User: How does this minibinder sit on its target, a histone acetyltransferase HPA2/related acetyltransferase from Hahella?

Target: MQTLTLRRAGAADAAALLPLIEQLGYSLTQAQLDHTLSILLHDSHAHFMVAASDDNIHGFIQSNLKRTLIAGGYVEIVSLVVDESVRGQGVGGMLIESVKEWAKQQGVYKIRLGSRIHREQAHQFYEGLGFTRIKTQHWFEITL

Starting design: DNDYGNYDLIVLAAYDDNGKLLVREKFKVPRDSDFTITATITKDTVKVVYEVDGERQERIYKR

Predicted complex (target, then binder):
């Protein structure tokens, strides 16, 4: 028997989200995450859902509505994490279906994401859901 | 319960271990509400429970 609850992310979720964010390869303090979460929960262009059971978060998806001059409107999946202990149980698909519906409600019909070039399992997962590769790009950053 | 324009549309999709879709349900959810949509998958069934503000709806689907 499998039980999964789909809900919005909430202000109290920071501690439960940390282990999943570490699986993405990032190290954040709880204070940093509390701050970022307080901002995202008030952003009308953000969509942030969790899949949980018994107060444990097994996966989350964080997405943003983008409106750009050249590419137009689309939703960007910024982060999708499914806990390694529950992979293969449809959690990722559940989370992506919620984003598909949110995108339609926003009046946009494209969903985009970046995935590191060496993540073959993630690429297979997205391609199995109908995503296609459209580009590879470098990221540049300056700190002020 | 006439909250047109003040709701979000939320989809719950649940899958079996082979990636086959078992259920896909759409819910109107009051904007800014605390809600849960829970799928319980057994060998023979999928139970979907939607809860908000003490209101509960349940449907059971055969696999």
């Amino acid at each position: 028997m499998q039980t999964l609850t789909l809900r919005r992310a909430g202000a109290a979720d920071a501690a439960a989200l940390l282990p999943l964010i570490e699986q993405l390869g990032y190290s954040l303090t709880q204070a940093q995450l509390d701050h970022t979460l307080s901002i995202l929960l008030h952003d009308s262009h953000a969509h942030f859902m969790v899949a949980a059971s018994d107060d444990n978060i097994h996966g989350f998806i964080q997405s943003n509505l983008k409106r750009t001059l050249i590419a137009g409107g689309y939703v960007e999946i910024v982060s999708l994490v499914v806990d390694e202990s529950v992979r293969g149980q449809g959690v990722g698909g559940m989370l992506i279906e919620s984003v598909k519906e949110w995108a339609k409600q926003q009046g946009v019909y494209k969903i985009r994401l970046g995935s590191r070039i060496h993540r073959e399992q993630a690429h297979q997962f997205y391609e199995g859901l109908g995503f296609t590769r459209i580009k590879t790009q470098h990221w540049f950053e300056i700190t002020l | 319960d006439n909250d047109y324009g003040n709701y979000d549309l939320i989809v719950l999709a649940a899958y079996d271990d082979n990636g086959k879709l078992l259920v896909r349900e759409k819910f109107k959810v009051p904007r800014d509400s605390d809600f849960t949509i829970t799928a319980t998958i057994t060998k023979d069934t999928v139970k979907v429970v939607y809860e908000v503000d003490g209101e509960r709806q349940e449907r059971i689907y055969k696999r």

Advisor: Structures and binding effects here are computed, not measured. The binder's third strand pairs with a target strand, Ile37, Ala39 and Ile41 making backbone hydrogen bonds to target Leu6, Leu4 and Gln2. Its first two strands meet the helix bearing target Glu97, Glu101 and Gln105, while a loop lies by target Arg8.

User: What if binder Tyr15 goes to Ile and Phe35 to Met?

Advisor: First-strand Tyr15 covers target Gly90 and Gly93; loop residue Phe35 contacts target Arg7, Arg8 and Met49. This step is a large predicted loss. No reliable pose emerges, perhaps because one or both rings supply necessary packing.

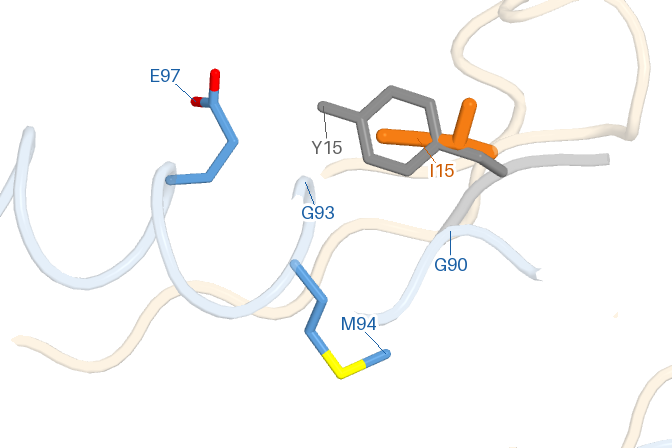
Tyr15 to Ile on the earlier pose, old side chain gray and new orange, with target Gly90 and Gly93 in blue. Here and below, any dashes link polar atoms that lie close in one sampled model; the discussion ignores those that don't recur across predictions.

User: Ile10 to Tyr with Ser33 to Gln?

Advisor: First-strand Ile10 grazes target Leu6 and Met49; the loop backbone at Ser33 hydrogen-bonds to target Arg8. The pair is predicted to be strongly deleterious. The pose shifts, Tyr10 meets target Thr5 and Arg7, and Gln33 lacks stable contact. Added bulk may be responsible.

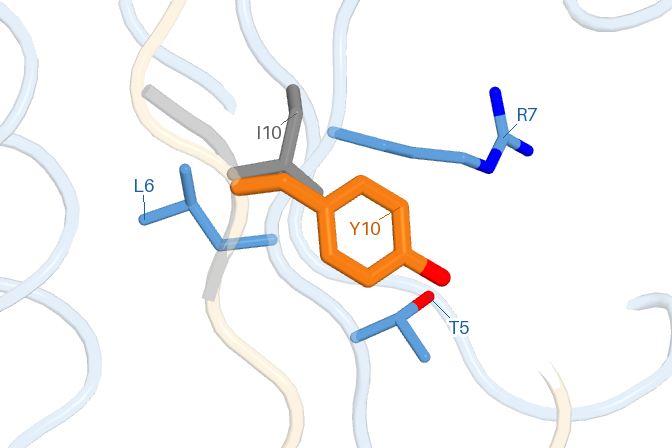
Ile10 to Tyr on the new pose, near target Thr5, Leu6 and Arg7.

User: Leu9 to Tyr?

Advisor: First-strand Leu9 rests against target Glu101, its backbone bonded to target Gln105. The substitution is a predicted gain and becomes the parent, the design later steps build on. Both contacts persist, and binder Thr38 adds packing against target Thr5. The ring may cover the glutamate's carbon chain better.

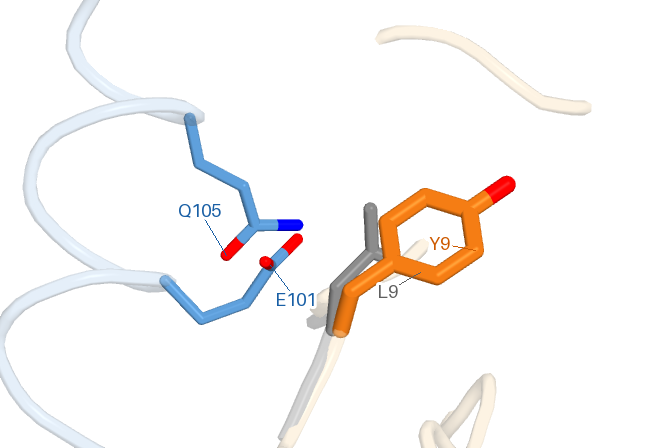
Leu9 to Tyr beside target Glu101 and Gln105.

User: Asp32 to Gly with Ser33 to Ala?

Advisor: In the loop, Asp32 brushes target Arg8 and Ser33 bonds to it. The pair is predicted to be beneficial, and both carry forward. Those contacts remain, and binder Leu12 gains target Met94. The loop may settle more easily, though neither substitution can be credited alone.

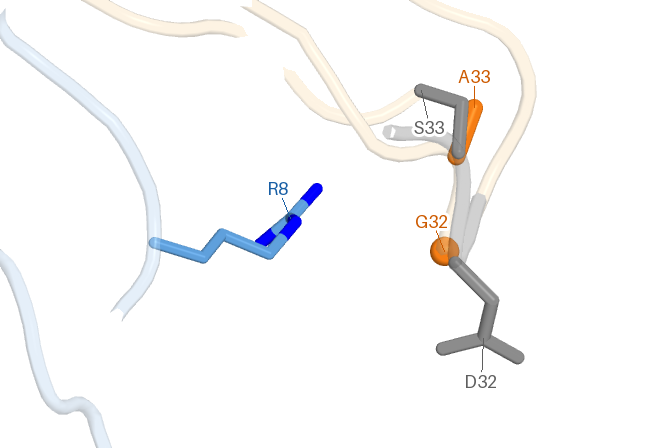
Asp32 to Gly and Ser33 to Ala beside target Arg8.

User: Tyr4 to Phe with Ala13 to Leu?

Advisor: Loop residue Tyr4 leans on target Gln105, and first-strand Ala13 on target Glu97. The predicted loss is large. The binder finds no dependable placement; leucine may crowd the helix, or the tyrosine hydroxyl may matter.

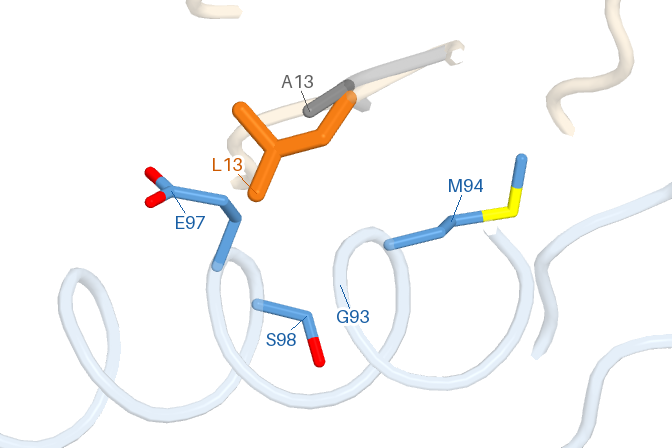
Ala13 to Leu on the earlier pose, near target Met94 and Glu97.

User: Tyr4 to Leu with Ala33 to Ser?

Advisor: Tyr4 touches target Gln105, and Ala33's backbone bonds to target Arg8. This is predicted to be deleterious. The bond survives, but Leu4 has no lasting contact and binder Leu12 loses target Met94, suggesting poorer packing.

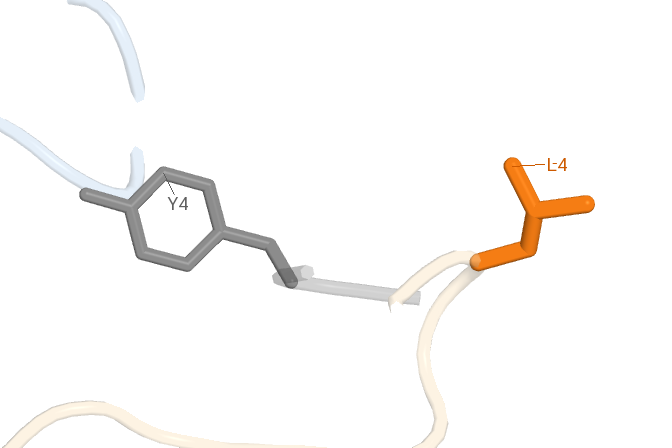
Tyr4 to Leu, overlaid on the new pose.

User: Tyr15 to Phe?

Advisor: Tyr15 lies over target Gly90 and Gly93. The substitution is predicted to be neutral, so the parent stays. Phenylalanine covers the same glycines, suggesting the hydroxyl is dispensable.

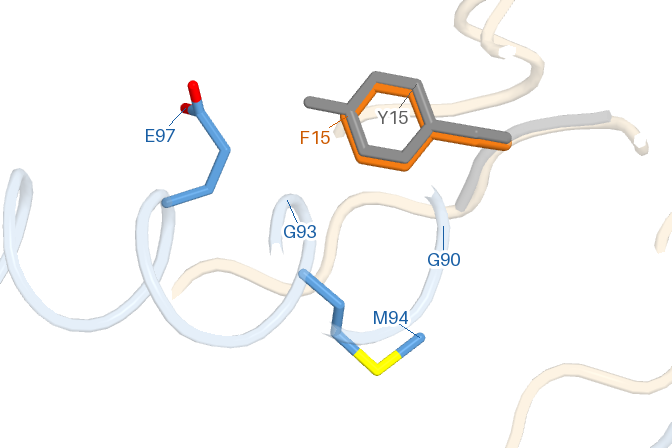
Tyr15 to Phe beside target Gly90 and Gly93.

User: Asp8 to Asn with Lys26 to Arg?

Advisor: First-strand Asp8 forms a salt bridge with target Arg8 and a hydrogen bond with target Gln105; second-strand Lys26 contacts target Glu101. A large predicted loss follows. Arg26 adds a salt bridge to that glutamate, while Asn8 holds only the glutamine. Losing the aspartate's charge is the likely cost.

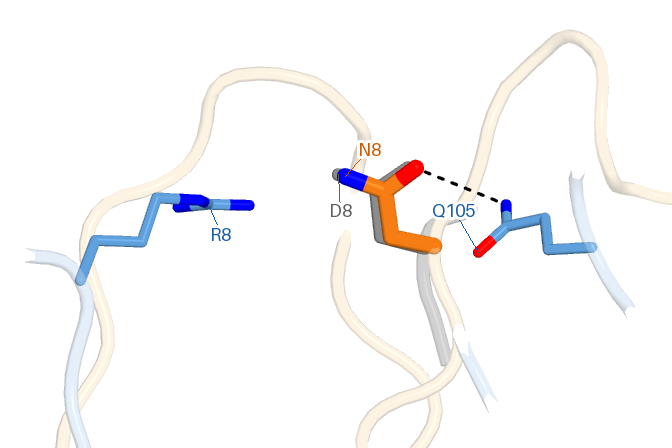
Asp8 to Asn beside target Arg8 and Gln105.

User: Tyr9 to Leu with Ala33 to Ser?

Advisor: Tyr9 engages target Glu101 and Gln105, and Ala33 bonds to target Arg8. Reverting both is predicted to be deleterious. Leu9 keeps its contacts, but Ser33 only skims the arginine. Either the missing ring or the missing bond could contribute.

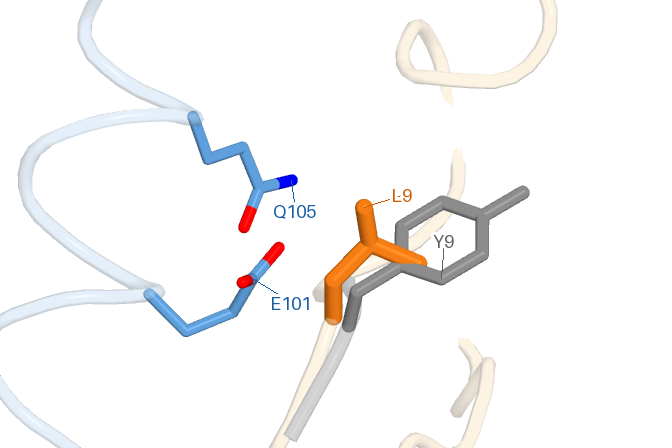
Tyr9 to Leu beside target Glu101 and Gln105.

User: Ala39 to Met?

Advisor: Third-strand Ala39 pairs with the backbone of target Leu4. The step is predicted to be strongly deleterious. Methionine keeps the bond and adds packing there, so the contacts offer no explanation; crowding is possible.

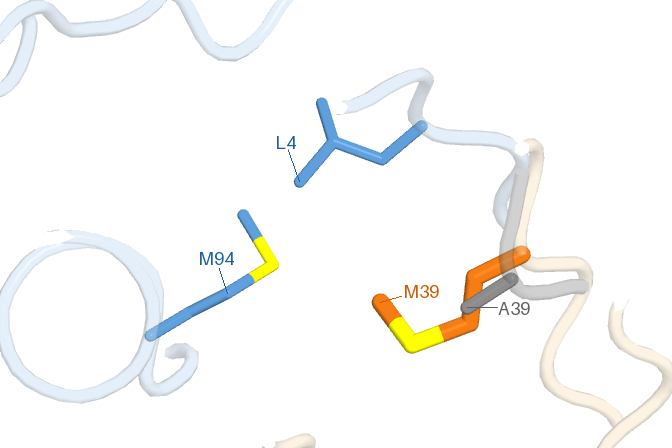
Ala39 to Met beside target Leu4 and Met94.

User: Lys26 to Leu with Asp34 to Glu?

Advisor: Lys26 lies against target Glu101; loop residue Asp34 has no consistent partner. The result is a predicted loss. Contacts are unchanged, but removing a positive charge beside the glutamate may hurt.

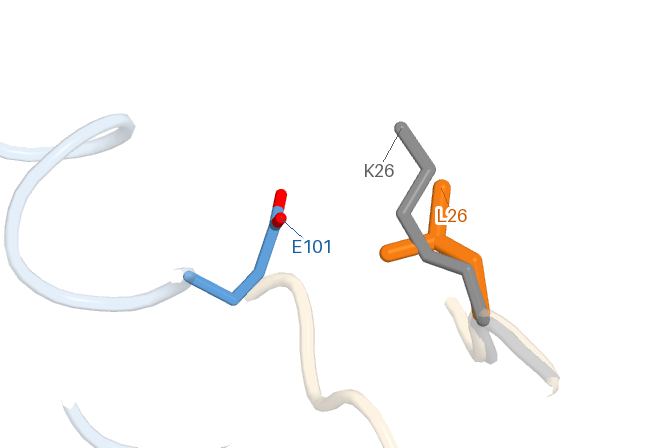
Lys26 to Leu beside target Glu101.

User: Tyr4 to Thr with Lys26 to His?

Advisor: Tyr4 meets target Gln105, and Lys26 target Glu101. Together they bring a large predicted loss. Thr4 disengages and His26 hardly reaches the glutamate, although binder Tyr9 gains packing on target Gln105. The replacements may be too short.

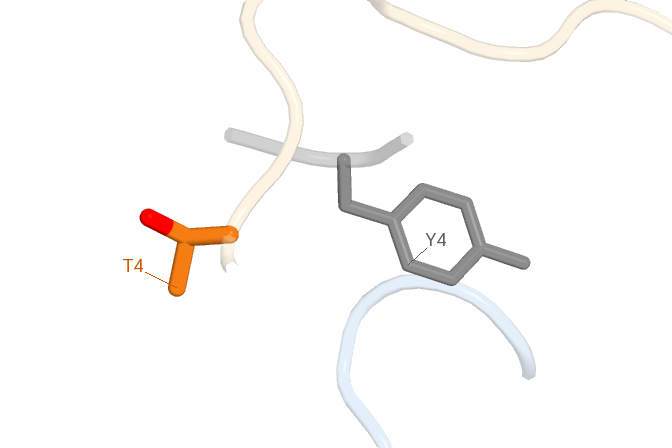
Tyr4 to Thr, overlaid on the new pose.

User: Thr40 to Gln?

Advisor: Third-strand Thr40 touches target Met1 and hydrogen-bonds to target Thr3. The predicted effect is neutral, leaving the parent unchanged. Gln40 only grazes target Met1, Gln2 and Thr3, so threonine's contacts appear expendable.

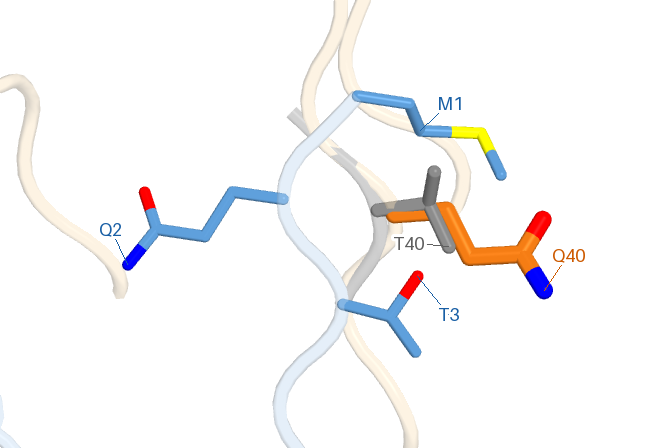
Thr40 to Gln beside target Met1, Gln2 and Thr3.

User: Gly32 to Asn with Ala33 to Ser?

Advisor: Gly32 brushes target Arg8, and Ala33's backbone bonds to it. This pair is predicted to be deleterious. Both contacts persist, leaving the cause unclear; the loop's shape may suit smaller residues.

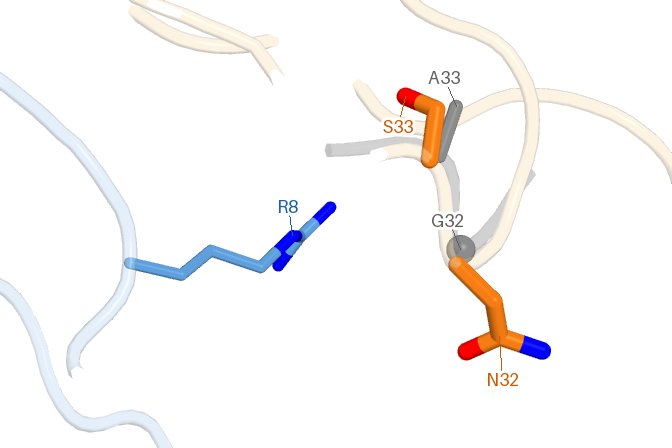
Gly32 to Asn and Ala33 to Ser beside target Arg8.

User: Asn2 to Asp?

Advisor: Loop residue Asn2 lightly touches target Glu101. A loss is predicted. Asp2 makes no stable contact, possibly because the two negative charges repel.

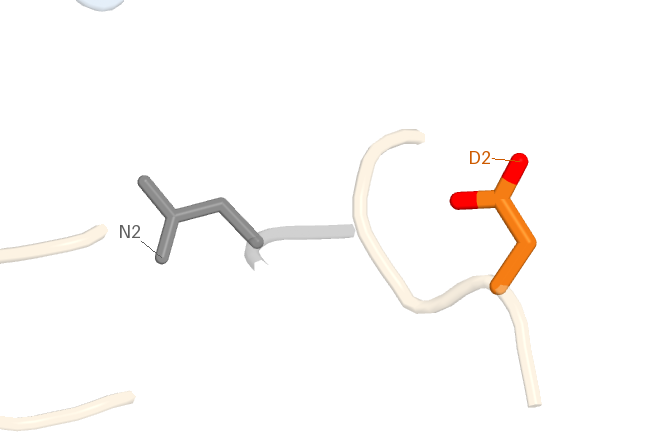
Asn2 to Asp, overlaid on the new pose.

User: Ala39 to Pro?

Advisor: Ala39 shares a backbone hydrogen bond with target Leu4. Proline is predicted to be strongly deleterious. It rests on target Thr3 instead, binder Thr40 loses both its contacts, and binder Ile41 loses its bond to target Gln2. Lacking an amide hydrogen, proline probably breaks the strand pairing.

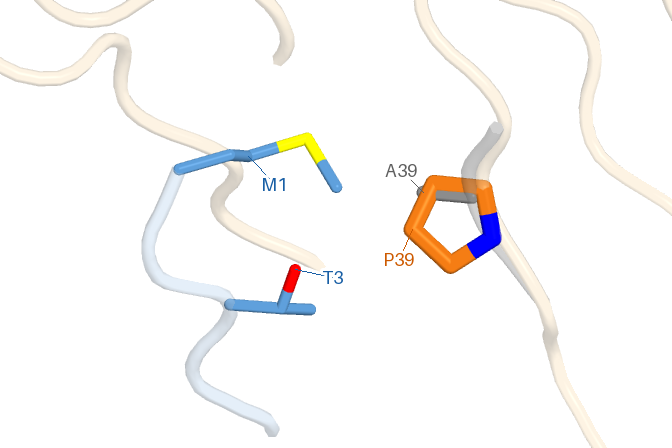
Ala39 to Pro on the new pose, near target Met1 and Thr3.

User: Tyr15 to Phe with Lys26 to Arg?

Advisor: Tyr15 covers target Gly90 and Gly93, and Lys26 contacts target Glu101. This is a predicted gain, and both enter the parent. Packing is preserved, and Arg26 adds a salt bridge to the glutamate. Since Phe15 alone is neutral, arginine probably supplies the benefit, which also points to Asn8 as the problem in the earlier pairing.

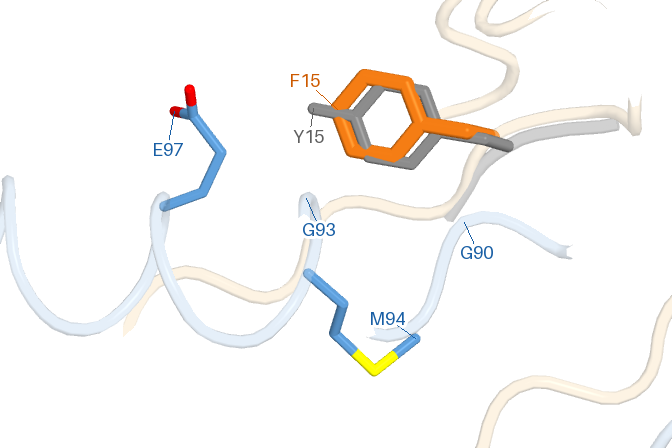
Tyr15 to Phe beside target Gly90, Gly93, Met94 and Glu97.

User: Ile37 to Met?

Advisor: Third-strand Ile37 pairs with the backbone of target Leu6. The substitution gives a large predicted loss. Met37 loses that bond and merely skims target Thr5. Isoleucine's beta-branching may help keep the strand extended.

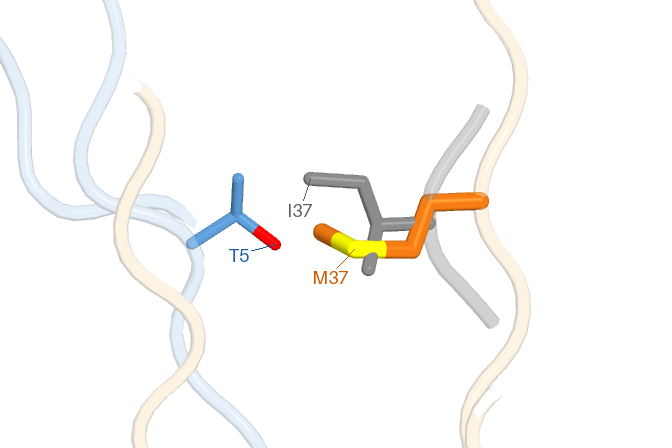
Ile37 to Met on the new pose, near target Thr5.

User: Arg26 to Lys with Ile41 to Phe?

Advisor: Arg26 forms a salt bridge with target Glu101, and third-strand Ile41 pairs with target Gln2. The step is predicted to be deleterious. Both interactions survive, so the contacts neither explain the loss nor single out a substitution.

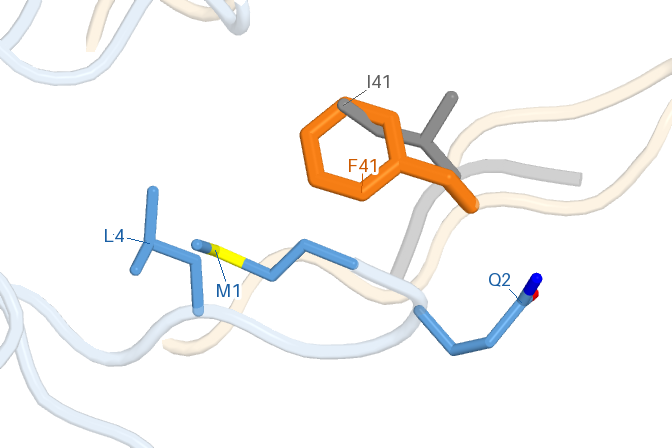
Ile41 to Phe beside target Met1, Gln2 and Leu4.

User: Which design is best overall?

Advisor: The best is the current parent: DNDYGNYDYIVLAAFDDNGKLLVRERFKVPRGADFTITATITKDTVKVVYEVDGERQERIYKR

It combines Leu9 to Tyr, Tyr15 to Phe, Lys26 to Arg, Asp32 to Gly and Ser33 to Ala, for a large predicted gain over the start and a confidently modelled interface.

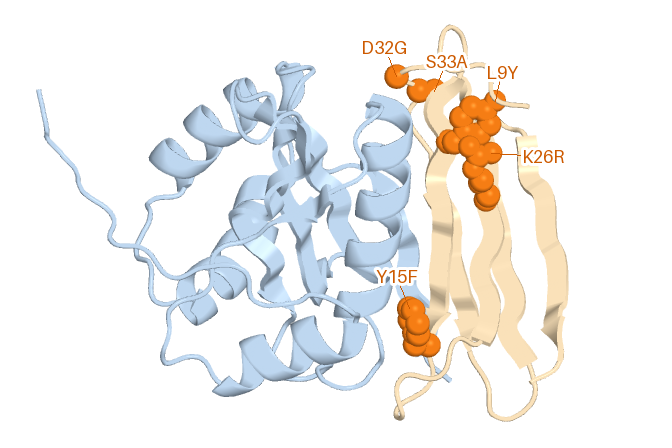
The final complex, target pale blue and binder pale orange, with substituted side chains as orange spheres.

User: What does this target want from a binder?

Advisor: The predictions favor unbroken backbone pairing with target Gln2, Leu4 and Leu6, using branched Ile37, small Ala39 and possibly Ile41, while binder position 40 accepts threonine or glutamine. Along the helix, they favor aromatic rings: Tyr9 against target Glu101, probably Phe or Tyr at 15 over the target glycines, and perhaps Tyr4 at target Gln105. They also favor complementary charges, Asp8 facing target Arg8 and Arg26 facing target Glu101, with small Gly32 and Ala33 together in the loop.

They disfavor methionine at binder position 37, methionine or proline at 39, and aspartate at 2. Extra bulk at binder positions 10 and 13, or losing the Phe35 ring, also looks risky, though that evidence comes only from paired substitutions.